The target is a Toprim domain-containing protein from Archaea.

Target sequence: MDPKETLETLNEIMDEMDKASRIMPIIVEGLKDRMALRSLGINGHIIVLNDGDTILGTCEKLAREWSAVIIFTDWDQKGGELAHALMDAMRSMEISYDSEYRANISALVKKDVKDVEGLPSLMRRMRMLSGGGRAVF

Starting nanobody, numbered sequentially along the chain: EVQLVESGGGQVETGGSLRLSCQASGSISSIKLMAWFRQRPGKEREFVATIIFRIGAITYGSSVKGRFTISRDNAKSTVYLQMNSLKPEDTAVYYCYALAGARESWGQGTQVTVSS

Co-folded model of the target and the binder:
Amino acid sequence: MDPKETLETLNEIMDEMDKASRIMPIIVEGLKDRMALRSLGINGHIIVLNDGDTILGTCEKLAREWSAVIIFTDWDQKGGELAHALMDAMRSMEISYDSEYRANISALVKKDVKDVEGLPSLMRRMRMLSGGGRAVF
Amino acid sequence: EVQLVESGGGQVETGGSLRLSCQASGSISSIKLMAWFRQRPGKEREFVATIIFRIGAITYGSSVKGRFTISRDNAKSTVYLQMNSLKPEDTAVYYCYALAGARESWGQGTQVTVSS
Repeated sequence: MDPKETLETLNEIMDEMDKASRIMPIIVEGLKDRMALRSLGINGHIIVLNDGDTILGTCEKLAREWSAVIIFTDWDQKGGELAHALMDAMRSMEISYDSEYRANISALVKKDVKDVEGLPSLMRRMRMLSGGGRAVF
Repeated sequence: EVQLVESGGGQVETGGSLRLSCQASGSISSIKLMAWFRQRPGKEREFVATIIFRIGAITYGSSVKGRFTISRDNAKSTVYLQMNSLKPEDTAVYYCYALAGARESWGQGTQVTVSS
């Protein structure tokens, strides 16, 4: 897929995720991941995981306010293992989760970037390659 | 494109019940979730309830949890909001909402008025 088509698809996924995040929170690994998503126009609820909590403790805290979440951890090995651990815990506690945004973004970008933090820089590069300075889009 | 039509609003006494309906039409196969929002006089629209189609998840706003029930018919084109134990503070215009891809669709709204 050429950079223009990839960028258009990424923007569509980001637009949808922004709207979904107003109803259910996006779970990310760190503050820089939240900042990255905000810079891409994600204005809904974003929750940063706390290193001091167990996976089950994290899910218990989430369940107090939320019945469904979007899992959006990094797509490197550690992020994938964390996503699976969260999904396993959530299934055992009957908390609903969406992992499709993460999967769809991963499929488009994992050769170029391994973390959510790196996504804005990648998208800027794709914009440059496809339009030569039409970043106002 | 998705069109949404609400029905079931009206006047009811405190403690009473109403059932709202939302019929979706058009490109309904692309709908990922449907939801109810409400707008009280002078306030921003606020989340009431959602059903997320792919995973079957249901979520409620804290002010309505335990009193309201969202459900979906087997044809998956109509969503309901059963409102029980209604209070004067539930008085609002209730809006049906659908997310299909990045496209948001809103109904015209239906007035619910709960009298003391």

Structures and effects alike were computed, the effects by comparing how a structure prediction model scored each interface; nothing was measured.

The first mutant carried I58->L + A100->K, tested on the starting nanobody, which was the first working design. It outperformed that design in silico and took its place. Position 58 is in CDR2, the second binding loop, and I58 had only grazed the target's S67; L58 formed a backbone hydrogen bond to it. Position 100, in CDR3, had no steady target contact before or after. Elsewhere, the binder's K32 swapped its salt bridge with the target's E16 for one with D98 and packed on Y101. These changes came together, so neither replacement can be credited alone.

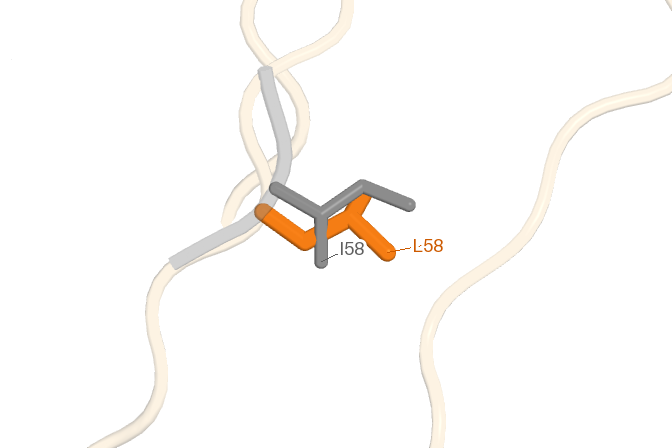
I58->L in close-up, with the old side chain in gray and the new one in orange; target residues would be blue, but none is close enough to be drawn. Each close-up shows one of several predicted models, with close polar atoms joined by dashes; the text counts only contacts that most of the models share.

Next came A57->Y, also in CDR2. This mutant was predicted to be strongly deleterious, and the working design stayed as it was. A57 had lightly touched the target's S67, A68 and S96, and with tyrosine there the model no longer placed the residue reliably. A likely reason is size: a small side chain had been replaced by a large aromatic ring where the binder already lay close to the target.

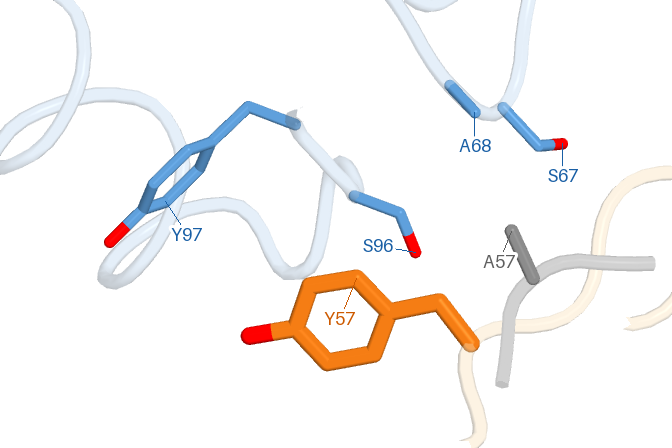
A57->Y in close-up, with the target's S67, A68, S96 and Y97.

The following mutant, L99->I, changed the middle of CDR3. It underperformed the working design in silico by a wide margin and was dropped. L99 had packed on the target's E16, K19 and A20, whereas I99 had no dependable placement. Leucine and isoleucine are equally greasy and equal in size, but they branch at different points, so the shape of the side chain probably mattered here.

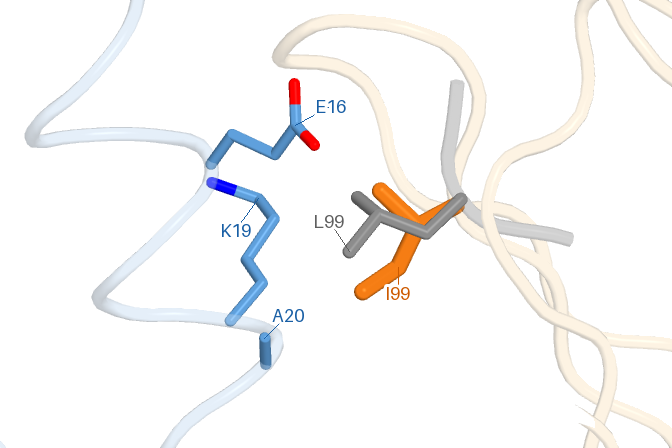
L99->I in close-up, with the target's E16, K19 and A20.

G101->P placed a proline further along CDR3. The replacement was predicted to be deleterious, so G101 was kept. Both residues made only slight contact with the target's E16. Around them, the binder's K32 moved its salt bridge from D98 back to E16 and lost its packing on Y101, R54 gained a salt bridge with D98, and A102 shifted from D15 to E12. Glycine is the most flexible residue and proline the most rigid, so the loop may have lost a shape it needed.

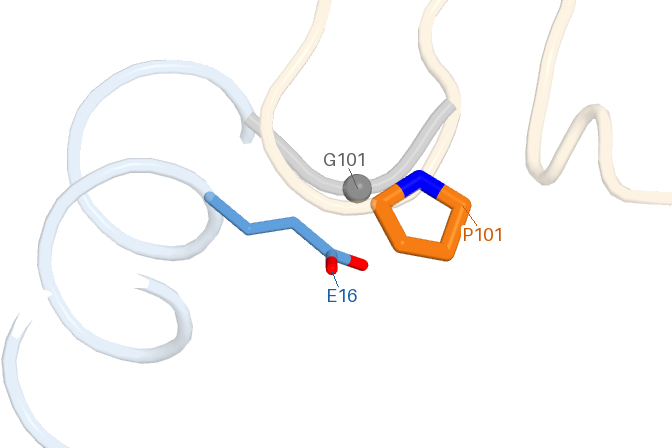
G101->P in close-up, with the target's E16.

L99->K returned to the CDR3 leucine. It too was predicted to be strongly deleterious, and L99 remained. In place of packing on the target's E16, K19 and A20, the lysine had no trustworthy position. It could have reached toward the acidic E16, but it also brought a positive charge near K19 and gave up a compact greasy side chain, which may explain the drop.

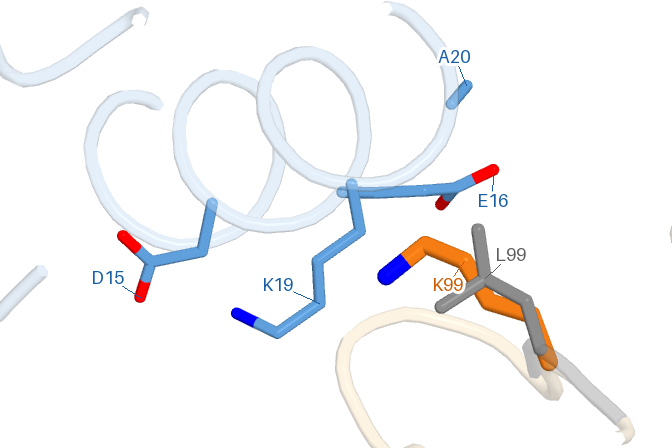
L99->K in close-up, laid onto the pose of the earlier design, with the target's D15, E16, K19 and A20.

With G101->V, the CDR3 glycine received a branched, greasy side chain. The mutant fell far below the working design in silico and was not carried forward. G101 had lightly touched the target's E16, while V101 could not be placed with confidence. Glycine has no side chain, so any replacement takes up room and restricts the backbone, and this may be what the loop could not accommodate.

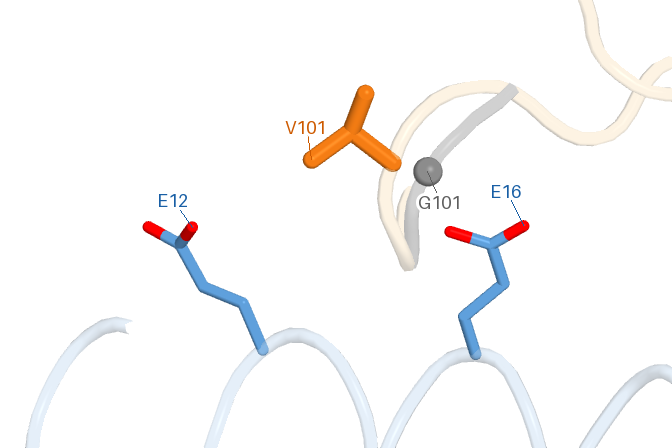
G101->V in close-up, with the target's E12 and E16.

Three replacements were then made at once: S30->N + M34->I in CDR1 and G56->D in CDR2. Together they were predicted to be beneficial, and the mutant became the working design. None of the three positions had a steady target contact before or after. The visible changes were in their neighbors: the binder's R54 traded a salt bridge with the target's E100 for one with D98, and I55 began to pack on D98. The effect was therefore probably indirect, and which replacement produced it is unknown.

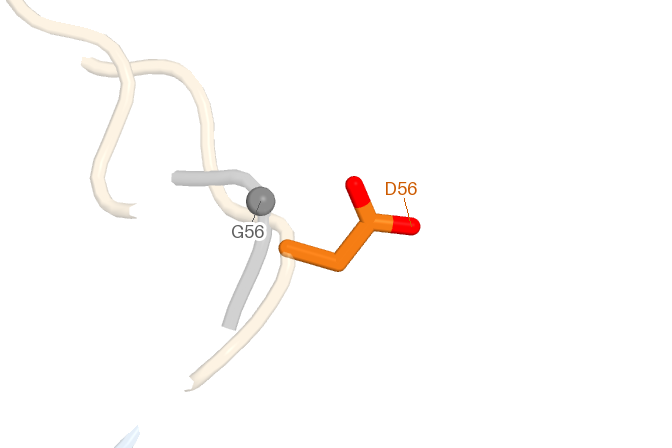
G56->D in close-up; no target residue is close enough to be drawn.

G101->F tried an aromatic ring at the CDR3 glycine. The mutant underperformed the working design in silico and was set aside. F101 touched the target's E16 as lightly as glycine had, and the neighboring A102 even gained a backbone hydrogen bond to K19. The ring thus added bulk without adding packing. Bulk alone does not rank the replacements, since the smaller valine had fared worse, but none of the three matched glycine.

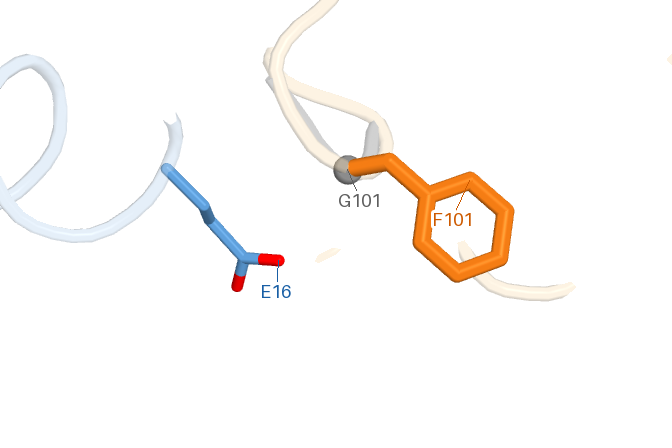
G101->F in close-up, with the target's E16.

Another triple mutant combined R54->K in CDR2 with Y97->R + L99->D in CDR3. It was predicted to be strongly deleterious, and all three original residues stayed. R54 had formed a salt bridge with the target's D98 and packed on E100, the binder's Y97 had grazed K19 and I23, and L99 had packed on K19 and A20. None of the new side chains was placed reliably. Exchanging greasy L99 for a charged aspartate plausibly hurt, but the separate contributions cannot be told apart.

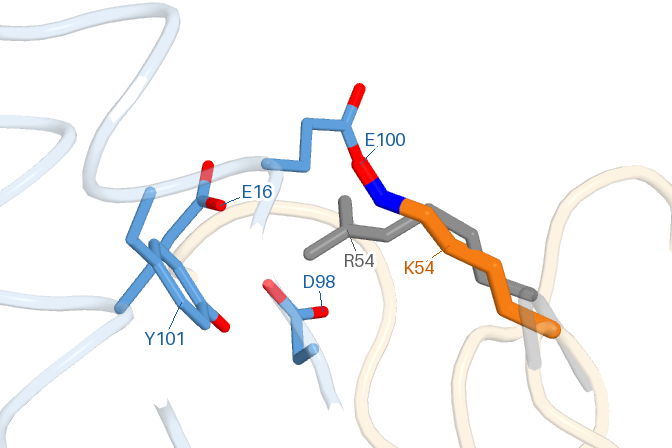
R54->K in close-up, with the target's E16, D98, E100 and Y101.

Y97->F + E104->A altered two CDR3 positions. This mutant also underperformed by a wide margin in silico, and the working design was unchanged. The contacts do not readily explain it: F97 packed on the target's I23, which the binder's Y97 had only grazed, and A104 still packed on K19, as E104 had. The alanine did remove a negative charge beside the positive K19, which may have contributed, but the two replacements were never separated.

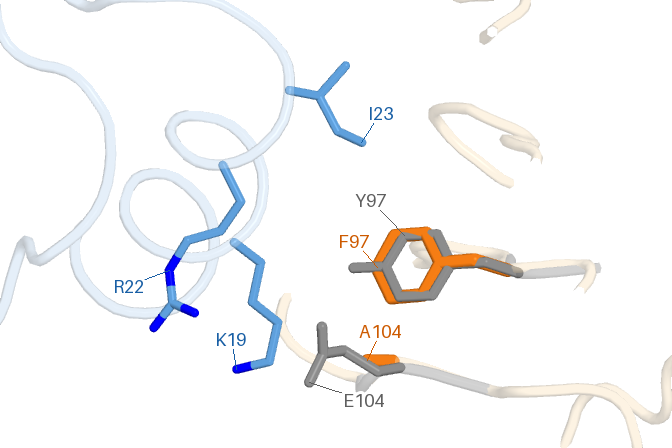
E104->A and Y97->F in close-up, with the target's K19, R22 and I23.

A57->I tested a greasy, branched side chain at the CDR2 alanine. It was predicted to be strongly deleterious, and A57 was retained. I57 did pack on the target's S96, which A57 had only brushed, but its neighbor I55 lost its own packing there, and R54 exchanged its salt bridge with D98 for one with E100. As with tyrosine, the added bulk probably disturbed a close fit.

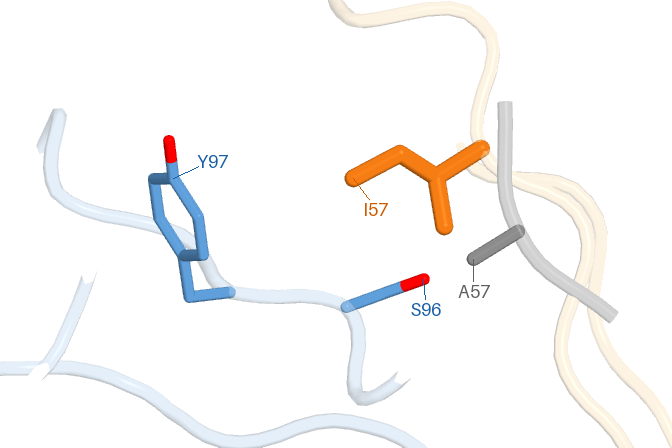
A57->I in close-up, with the target's S96 and Y97.

K32->V replaced a charged CDR1 residue with a small greasy one. The mutant outperformed the working design in silico and succeeded it. K32 had formed a salt bridge with the target's D98 and packed on Y101; V32 gave up both and packed on E16. Meanwhile the binder's R54 gained a salt bridge with E16, and a hydrogen bond to and packing on Y101. Removing one positive charge may have left the acidic surface freer for R54.

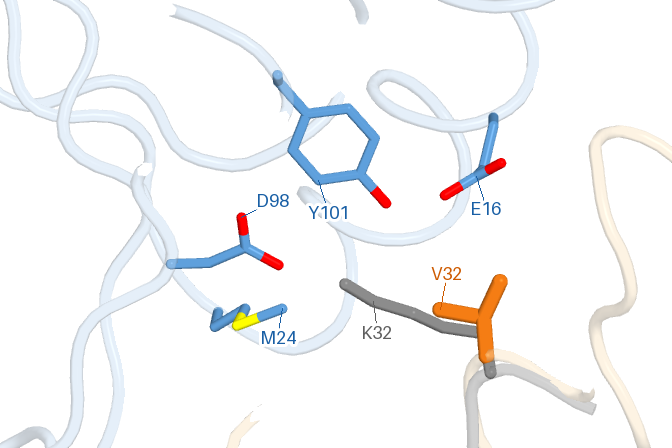
K32->V in close-up, with the target's E16, M24, D98 and Y101.

V32->L + L33->I adjusted two neighboring greasy residues in CDR1. The pair was predicted to be neutral, so the working design was kept. L32 packed on the target's E16 just as V32 had. I33 held on to I23 and added A20, but the framework residue F47 lost its packing on I23. Exchanging similar greasy side chains seems to have moved contacts around without a net gain.

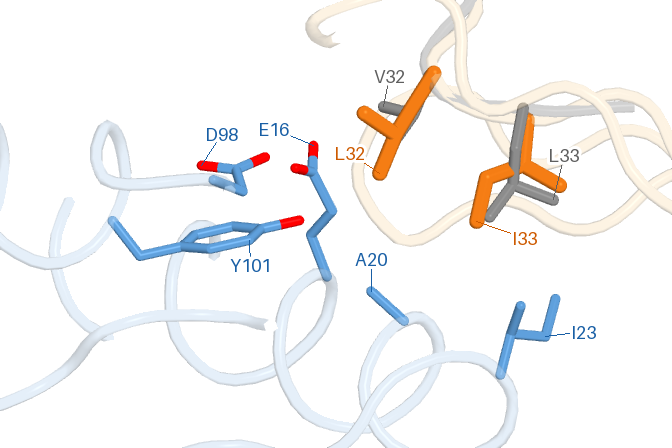
V32->L and L33->I in close-up, with the target's E16, A20, I23, D98 and Y101.

V32->Y put an aromatic ring with a hydroxyl group at the same CDR1 position. It was predicted to be beneficial, and this mutant became the working design. V32 had packed on the target's E16 alone; Y32 packed on E16, A20, M24, D98 and Y101 and formed a hydrogen bond to D98. L99 also regained packing on E16, and the backbone of G101 hydrogen-bonded to E16. R54 lost its salt bridge with E16 and its hydrogen bond to Y101, a cost that the broad, partly polar tyrosine apparently outweighed.

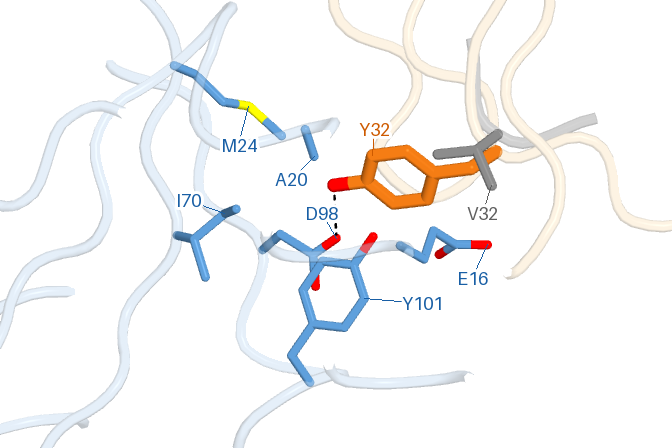
V32->Y in close-up, with the target's E16, A20, M24, I70, D98 and Y101.

Y32->A + Y97->Q cut back one tyrosine in CDR1 and replaced another in CDR3. The mutant was predicted to be strongly deleterious and was rejected. A32 kept only a faint touch on the target's E16, in place of the tyrosine's wide packing and hydrogen bond, and Q97 lost the binder's slight contact with K19. R54 regained a salt bridge with E16, and L58 a backbone hydrogen bond to S67, but these did not compensate. The lost aromatic surface at position 32 is a likely cause, though Y97->Q may have shared in it.

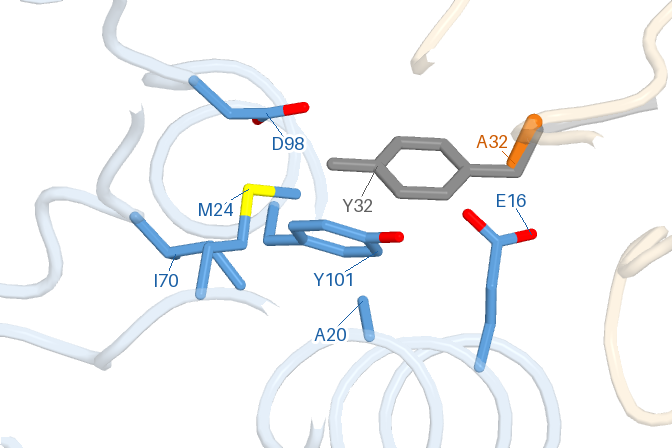
Y32->A in close-up, with the target's E16, A20, M24, I70, D98 and Y101.

The best design overall was therefore the V32->Y mutant, which also carried N30, I34, D56, L58 and K100. It was predicted to be far better than the starting nanobody.

Final nanobody: EVQLVESGGGQVETGGSLRLSCQASGSISNIYLIAWFRQRPGKEREFVATIIFRIDALTYGSSVKGRFTISRDNAKSTVYLQMNSLKPEDTAVYYCYALKGARESWGQGTQVTVSS

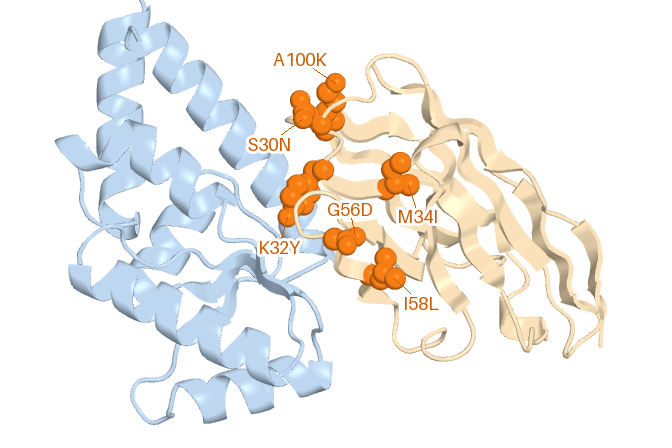
The whole final complex, with the target in pale blue, the binder in pale orange and the side chains that differ from the start as orange spheres.

For this target, the predictions favored a broad aromatic residue at position 32, able to pack across E16, A20, M24 and Y101 and to hydrogen-bond to D98; valine there was better than lysine, and tyrosine better than valine. They favored leucine at 99, against E16, K19 and A20, over isoleucine or lysine, and aspartate failed there in a combination. Position 57 called for a small side chain, since both bulky replacements were costly, and position 101 for glycine, since proline, valine and phenylalanine all lost ground. Greasy residues at 33 and 47 covered I23, with little to choose between leucine and isoleucine at 33. An arginine at 54 suited the acidic patch of E16, D98 and E100, although its replacement was tested only alongside others. The binder's Y97 and E104 were best left alone, with the same doubt. The gains that came with L58, K100, N30, I34 and D56 belonged to groups, so no single one of them is a proven lesson. What the predictions advised against was bulk at 57 or 101 and charge at 99.